Target, a metallophosphoesterase from Oceanithermus: MTRLYHISDIHVASKYFQPQLMEQLVDEVNRERPDLLVISGDLTDRGLAYEYEEAARWTGRFEVPMLVTPGNHDSRNVGYVHFEELYGSRYRVVRLPGVHIVAADSSEPDLDEGRIGRSIYPWLHEALDSAAEGDLKVFVTHHHLLPVPGAGRERNILQDAGDLLKVLVDHGVELVLNGHKHVPWVWRFEEMLIVNAGTATTNRLRGKGRPSFAIIDLTDEAITVRHKYYDGSEDTLHHPLKRRTPA

Starting design, a 91-residue minibinder: DDDDDDDDDDDDADDAEALAQARAIAAVLMQYMAGMSKAEKRRVLRAFAEAVGEQIDYLADMDRSDPEIRRAYRVNKKLLRILDRELHALR

Predicted structure:
């Protein structure tokens, strides 16, 4: 069994940022010790160097391996340069026992709209093709690929979402992790779960929404997603996805 | 402000909003299916409709006094109707 924590939309330096929640999140992750912490973007508000320094001080407190992608806020003001200095490449492959994770930057500099972009697709095909036979394949990006119910009027969905979904399905990706809308949700699309994390540490929320993070358990038999809140309650917004590939 | 979705926070419980969200989801599905054969499109539509139906059943058992759960339920119901019409049109 592999356990991921999926967090998103931290927005350090935003007026909506809640340092007290970030303290609790650090304590939670370090206590529970998942195999990987996935941060699907929007660490900062305006992509400025001092915001990245503050974000790095917070994320440096996690005691588990991390995979981080930028979001649209992180790419403001040439912020992708600061991202790369502090977090490394915006395009990564992470391998865990039986699990293959590919992350890609969906942001475009100084835009709220996102796109993977045609020039990245050759790399994406190679990254996904490099998976070992039988690996559970995961894709991570910031922008949502399907509109999120309850997130209000649809804006800024990934512009090449349909083309990306085709590539992911054709490569047998089983799990997609993204953020952006601050509303936890899960779609089942083909043989994939598409997970939208809520905002982990802000009060930039819709309706009765609450800050949240996701706990994802990966086995040879199933993928299970739980959305957890800081009062200890949890939601499961789907039935567990049974994997069709025998061990 | 510079956030991408904050102007739709009104809680009007409104079928027009749910339909707009369902149509937006369907639009991505149409982009995904672009260039597929008629048989492939039917397979995709059936598979997604099944997933949406399972999600409707799951949401039906949740606390629908929560406006977010109620909206999600309505969106999925509208979406299922759109998918059914698309399947019928491909006969």
């Amino acid at each position: 069994m592999t356990r991921l924590y999926h967090i998103s939309d931290i927005h350090v330096a935003s007026k909506y940022f809640q340092p007290q929640l970030m303290e609790q999140l650090v304590d939670e992750v370090n206590r529970e010790r998942p195999d990987l912490l996935v941060i699907s973007g929007d660490l900062t508000d305006r992509g400025l160097a001092y915001e990245y320094e503050e974000a790095a001080r917070w994320t440096g407190r996690f005691e588990v391996p991390m995979l981080v992608t930028p979001g649209n806020h992180d790419s403001r003001n040439v912020g992708y340069v600061h991202f790369e200095e502090l977090y490394g490449s915006r395009y990564r492959v992470v391998r865990l026992p039986g699990v293959h994770i590919v992350a890609a930057d969906s942001s475009e500099p100084d835009l709220d709209e996102g796109r993977i972009g045609r020039s990245i697709y050759p790399w994406l095909h190679e990254a996904l093709d490099s998976a070992a036979e039988g690996d559970l394949k995961v894709f991570v990006t910031h922008h949502h690929l399907l509109p999120v119910p309850g997130a209000g009027r649809e804006r800024n969905i990934l512009q090449d979402a349909g083309d990306l979904l085709k590539v992911l399905v054709d490569h047998g990706v089983e799990l997609v992790l993204n953020g952006h809308k601050h509303v936890p949700w899960v779609w089942r699309f083909e043989e994939m779960l598409i997970v939208n994390a809520g905002t982990a540490t802000t009060n930039r929320l819709r309706g009765k929404g609450r800050p949240s993070f996701a706990i994802i358990d990966l086995t040879d038999e199933a993928i299970t997603v739980r959305h957890k809140y800081y009062d200890g309650s949890e939601d499961t917004l789907h039935h567990p996805l049974k994997r069709r590939t025998p061990a | 402000d510079d956030d991408d979705d904050d102007d739709d926070d009104d809680d009007d419980a409104d079928d027009a909003e749910a339909l707009a969200q369902a149509r937006a989801i369907a639009a991505v599905l149409m982009q995904y299916m672009a260039g597929m054969s008629k048989a492939e499109k039917r397979r995709v539509l059936r598979a997604f409709a099944e997933a949406v139906g399972e999600q409707i059943d799951y949401l039906a058992d949740m606390d629908r006094s929560d406006p977010e759960i109620r909206r999600a339920y309505r969106v999925n119901k509208k979406l299922l109707r759109i998918l059914d019409r698309e399947l019928h049109a491909l006969r």

The site on the target spans a loop from Leu145 to Glu154, a helix carrying Gly162 and Lys166, and a strand displaying Trp185, Trp187 and Phe189. The binder meets it with three helices and an acidic tail. Every structure and binding effect here is computed, not measured. Each variant is compared with the parent, the best design so far.

## Ala24 and Glu68

Q: Binder Ala24 rests against target Pro147 and Glu154, while Glu68 grazes Gly150, Arg206 and Lys208. What comes of Ala24 to Gln with Glu68 to Phe?

A: Computed binding goes up, and this variant becomes the parent. Gln24 keeps the Glu154 contact, and Phe68 settles against target Val148, Gly150, Ala151, Val183 and Trp185. A ring plausibly suits that nonpolar patch better than a carboxylate, though either swap could contribute.

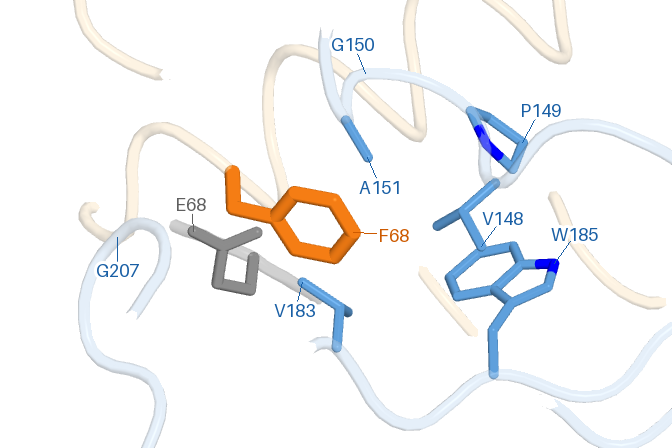
Glu68 to Phe near target Val148, Val183 and Trp185, with the old side chain gray, the new one orange and target residues blue. These views use one predicted model apiece and draw its polar contacts as dashes; the discussion ignores those that don't recur across predictions.

## Leu29 and Gln55

Q: Binder Leu29 touches target Phe189. Gln55 lies on Trp185 and hydrogen-bonds to the Val186 backbone. How do Leu29 to Val and Gln55 to Asp fare?

A: The variant is predicted to bind more tightly, so both swaps carry forward. The shorter side chains still reach Phe189 and Trp185, although the hydrogen bond goes and Phe68 leaves Trp185. Binder Ile25 and Leu79 now meet Trp187, and Val44 meets Phe189, perhaps reflecting a snugger fit.

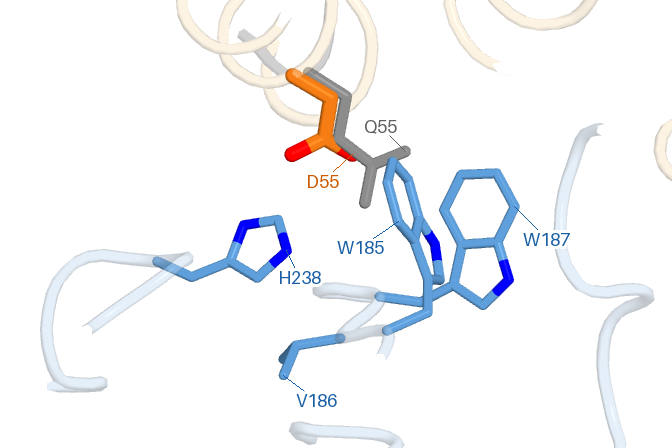
Gln55 to Asp beside target Trp185, Val186 and Trp187.

## Glu54 and Tyr58

Q: Binder Glu54 forms a salt bridge with target Arg188 and a hydrogen bond with His239, and Tyr58 leans on Leu237. What about Glu54 to Lys with Tyr58 to Ile?

A: Computed binding holds about level, and the parent stays. Lys54 finds no lasting partner, while Ile58 only brushes Leu237 and His238. The original contacts appear dispensable.

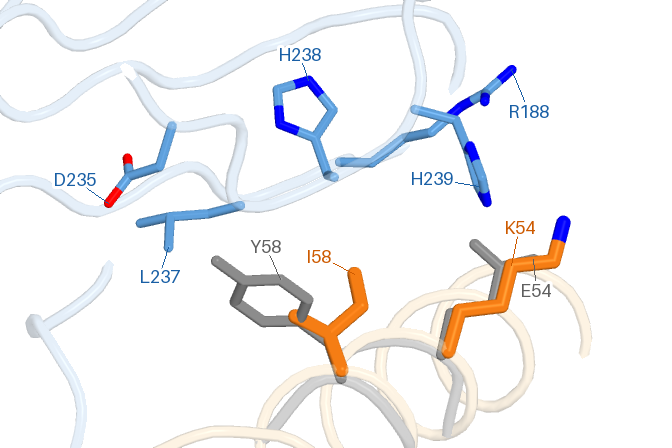
Tyr58 to Ile and Glu54 to Lys near target Arg188, Leu237 and His239.

## Asp11 and Ala51

Q: Binder Asp11 has no stable target contact, and Ala51 sits against target Arg188. Do Asp11 to Gly and Ala51 to Ser matter?

A: Hardly: predicted binding is much the same, so neither is kept. Gly11 stays free, and Ser51 hydrogen-bonds to the Arg188 backbone. That bond may merely repay the cost of taking a hydroxyl out of water.

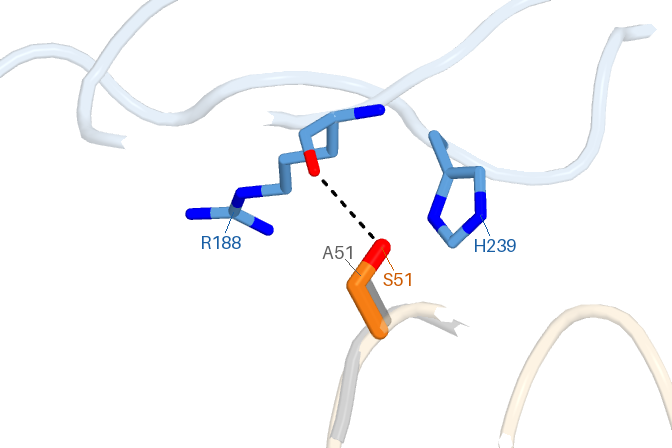
Ala51 to Ser with target Arg188 and His239.

## Asp7 and Tyr32

Q: Binder Asp7 pairs with target Arg206. Tyr32 nestles among Leu165, Lys166, Val169, Phe189 and Glu190, hydrogen-bonding to the last. What follows Asp7 to Ala and Tyr32 to Glu?

A: Computed binding goes down sharply, and the variant is dropped. No reliable placement emerges, so new contacts cannot be read. Losing the ring that filled this largely nonpolar pocket is the likelier cause.

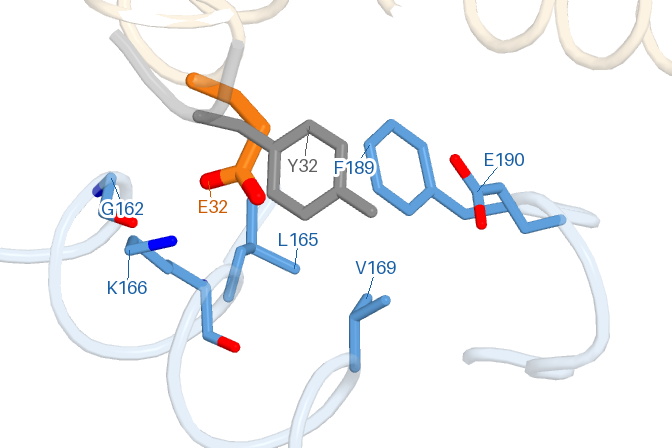
Tyr32 to Glu among target Leu165, Val169, Phe189 and Glu190.

## Tyr58 and Phe68

Q: Binder Tyr58 touches target Leu237, and Phe68 covers Gly150 and Val183. How do Tyr58 to Val and Phe68 to Leu compare?

A: The variant is predicted to bind about as well, leaving the parent in place. Val58 loses touch with the target, while Leu68 meets Val183 and Arg206. Position 68 apparently need not be aromatic.

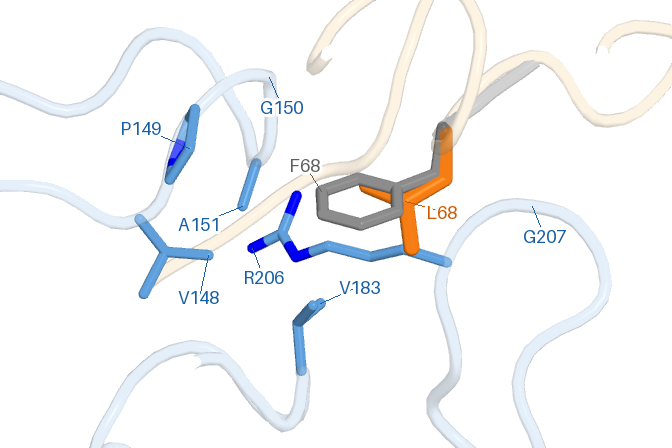
Phe68 to Leu near target Gly150, Val183 and Arg206.

## Tyr58 and Phe68 again

Q: With those same parental contacts, on target Leu237 and on Gly150 and Val183, what do Tyr58 to Ala and Phe68 to Asp do?

A: This variant is predicted to bind more weakly and is set aside. The binder shifts, Ala58 has no steady partner, and Asp68 touches Arg206 but not Val183. Since Val58 also lacked contacts, losing nonpolar cover at 68 is the more probable explanation.

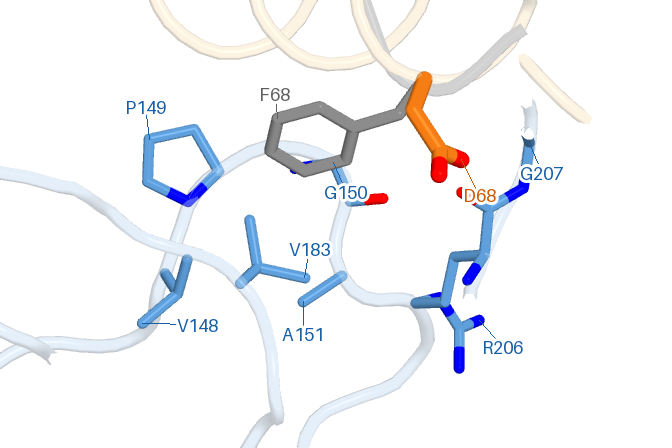
Phe68 to Asp near target Gly150, Val183 and Arg206.

## Asp7 and Gln21

Q: Binder Asp7 bridges to target Arg206. Gln21 lies on Pro149 and hydrogen-bonds to Glu154 and the backbone of Val148 and Gly150. What happens with Asp7 to Leu and Gln21 to His?

A: There is no clear change in computed binding, and the parent remains. Leu7 merely skims Arg204, whereas His21 preserves the hydrogen bonds. Histidine seems a fair substitute, and the tail's salt bridge looks optional.

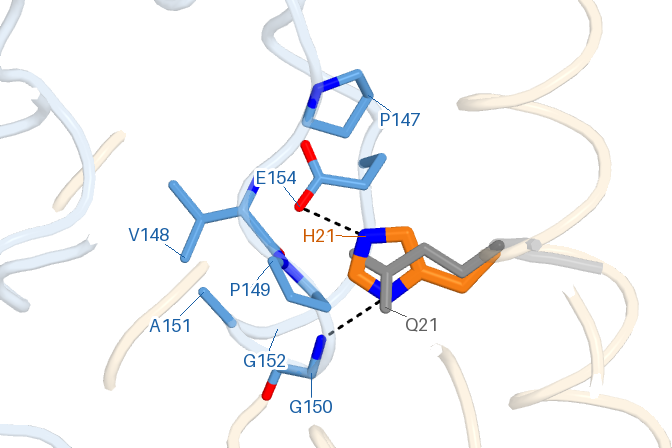
Gln21 to His against target Val148, Pro149, Gly150 and Glu154.

## Tyr32 and Ala72

Q: Binder Tyr32 fills the pocket by target Leu165, Phe189 and Glu190, and Ala72 touches Pro149. What is the effect of Tyr32 to Leu with Ala72 to Phe?

A: Predicted binding falls steeply, and the variant is discarded without a dependable pose. Leucine lacks tyrosine's reach and hydroxyl, while phenylalanine may crowd the space by Pro149. Either could be responsible.

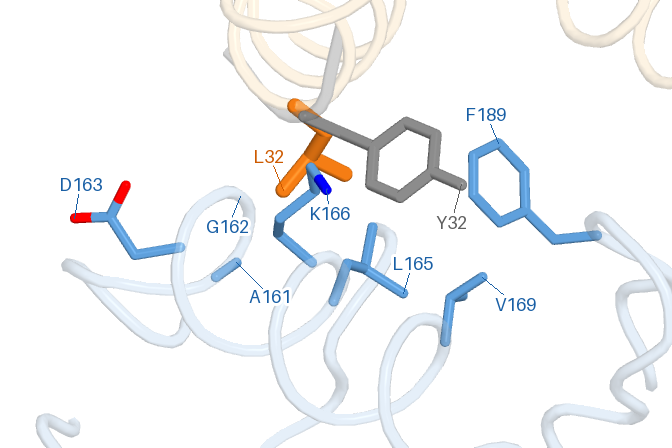
Tyr32 to Leu near target Leu165, Val169 and Phe189, with the variant overlaid on the parent's pose.

## Pro67 and Leu79

Q: Binder Pro67 just reaches target Gly207, and Leu79 rests on Trp187. Where do Pro67 to Glu and Leu79 to Phe lead?

A: The variant is predicted to bind far more weakly, so the parent stands. Its position on the target is uncertain. A bulkier ring might not fit beside Trp187, or losing proline might alter the start of the binder's third helix.

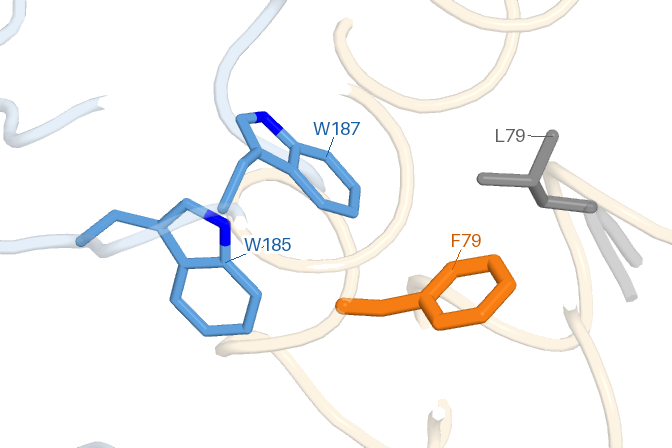
Leu79 to Phe by target Trp185 and Trp187, with the variant overlaid on the parent's pose.

## Asp4 and Tyr32

Q: Binder Asp4 hydrogen-bonds to target Asn72 near the like-charged Asp112, and Tyr32 occupies its pocket beside Phe189 and Glu190. What about Asp4 to Tyr with Tyr32 to Asp?

A: Down goes computed binding, by a wide margin, and neither swap is kept. Again the binder cannot be placed with confidence. Tyr32's loss is the recurring suspect, though it always comes with another swap.

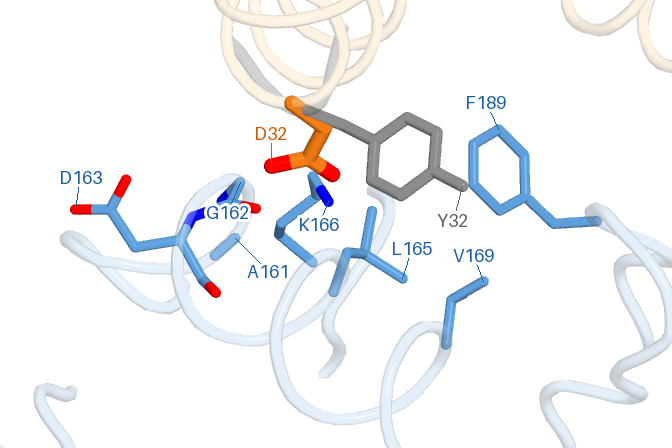
Tyr32 to Asp near target Leu165, Lys166 and Phe189, with the variant overlaid on the parent's pose.

## Val29 and Glu54

Q: Binder Val29 contacts target Phe189, while Glu54 engages Arg188 and His239. How do Val29 to Lys and Glu54 to Gln play out?

A: Much weaker binding is predicted, and the parent is retained. Lys29 scarcely meets Phe189, and Gln54 only grazes Arg188. Binder Val44 also leaves Phe189, and Phe48 leaves Leu146. Because Lys54 was tolerated, the likely trouble is charge in the hydrophobic cluster at 29.

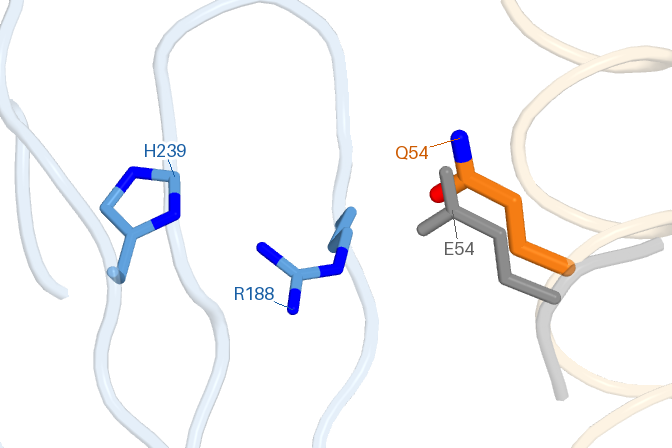
Glu54 to Gln beside target Arg188 and His239.

## Asp4 and Asp5

Q: Binder Asp4 bonds to target Asn72 near Asp112, and Asp5 brushes Asn156. What results from Asp4 to Leu and Asp5 to Ala?

A: Computed binding barely moves, so the parent continues. Neither new residue holds on to the target, suggesting that this stretch of tail contributes little.

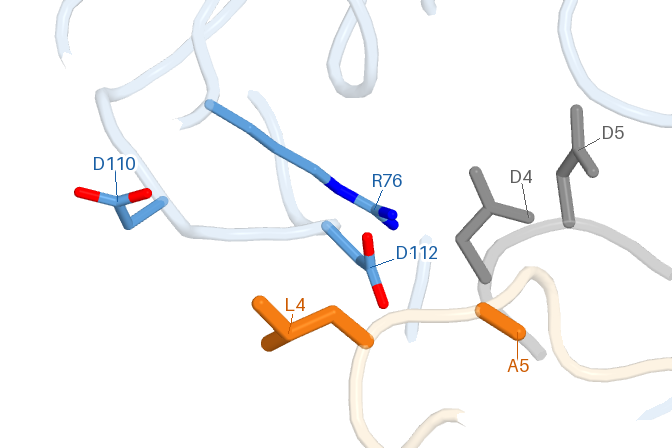
Asp4 to Leu and Asp5 to Ala near target Arg76, Asp110 and Asp112, with the parent overlaid on the new pose.

## Val44 and Ala72

Q: Binder Val44 sits on target Phe189, and Ala72 on Pro149. What do Val44 to Asn and Ala72 to Phe bring?

A: A large drop in computed binding rules this variant out. Asn44 barely reaches Glu190, while Phe72 spreads across Pro149, Val183, Trp185 and Leu237. The binder shifts, and its Val28 and Gln31 lose contacts with target Ala161 and Gly162. The ring may act as a wedge, or Asn44 may spoil the packing around Phe189.

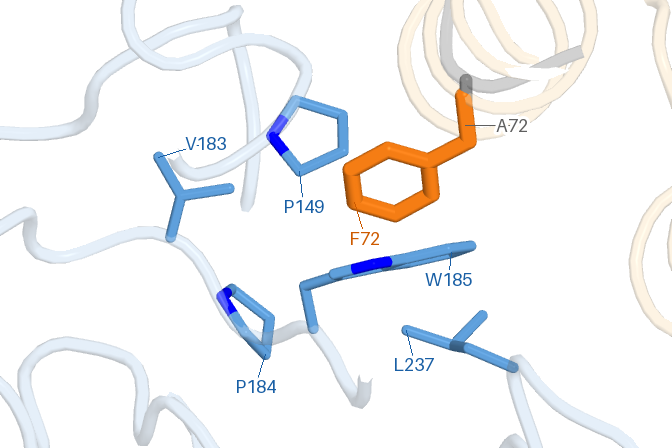
Ala72 to Phe among target Pro149, Val183, Trp185 and Leu237, with the parent overlaid on the new pose.

## Gln31 and Leu59

Q: Binder Gln31 lies against target Gly162 and hydrogen-bonds to its backbone, and Leu59 touches Trp185. How do Gln31 to Leu and Leu59 to Lys perform?

A: The variant is predicted to bind more weakly and is not adopted. Leu31 makes only glancing contact with Gly162, while Lys59 stays on Trp185. The missing hydrogen bond may matter, as may the new charge.

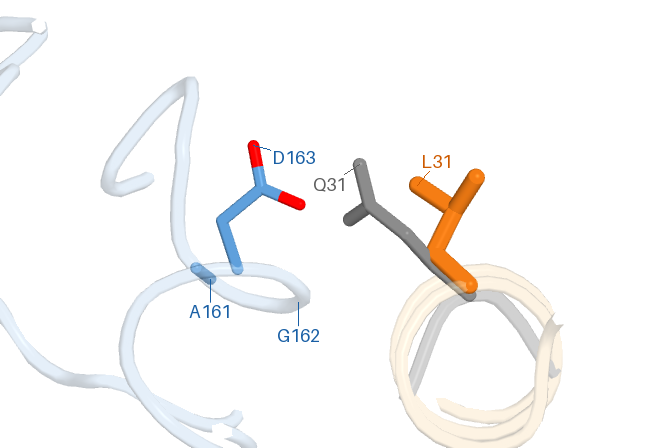
Gln31 to Leu beside target Ala161, Gly162 and Asp163.

## What the target wants

The best design combines Ala24 to Gln, Leu29 to Val, Gln55 to Asp and Glu68 to Phe. It has a confidently modelled interface and is predicted to bind far more tightly than the start.

Final design: DDDDDDDDDDDDADDAEALAQARQIAAVVMQYMAGMSKAEKRRVLRAFAEAVGEDIDYLADMDRSDPFIRRAYRVNKKLLRILDRELHALR

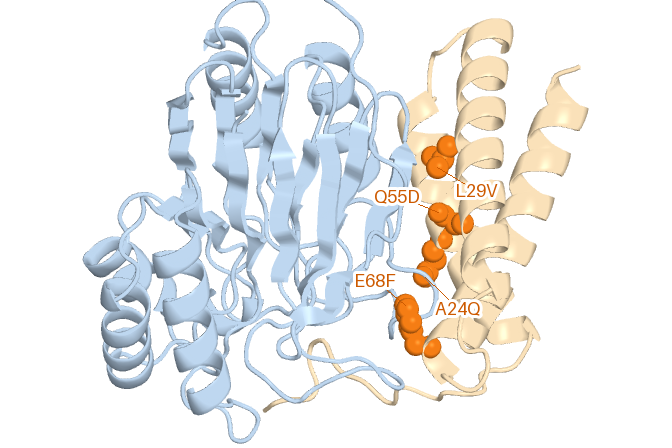
The final complex, with the target pale blue, the binder pale orange and side chains that differ from the start as orange spheres.

Although swaps always came in pairs, the predictions favor a hydrophobic core on the binder: Val29, Val44 and Phe48 around target Phe189, Ile25 and Leu79 on Trp187, and Phe or Leu at 68 over Val183. They favor tyrosine at binder position 32, where it fills a pocket and bonds to target Glu190, and hydrogen-bond donors at 21 and 31 facing the target's backbone.

Binder positions 54 and 58 and the tested tail residues look forgiving. The predictions argue against replacing Tyr32, putting charge at 29 or 68 and, more tentatively, making 44 polar or placing bulky rings at 72 or 79.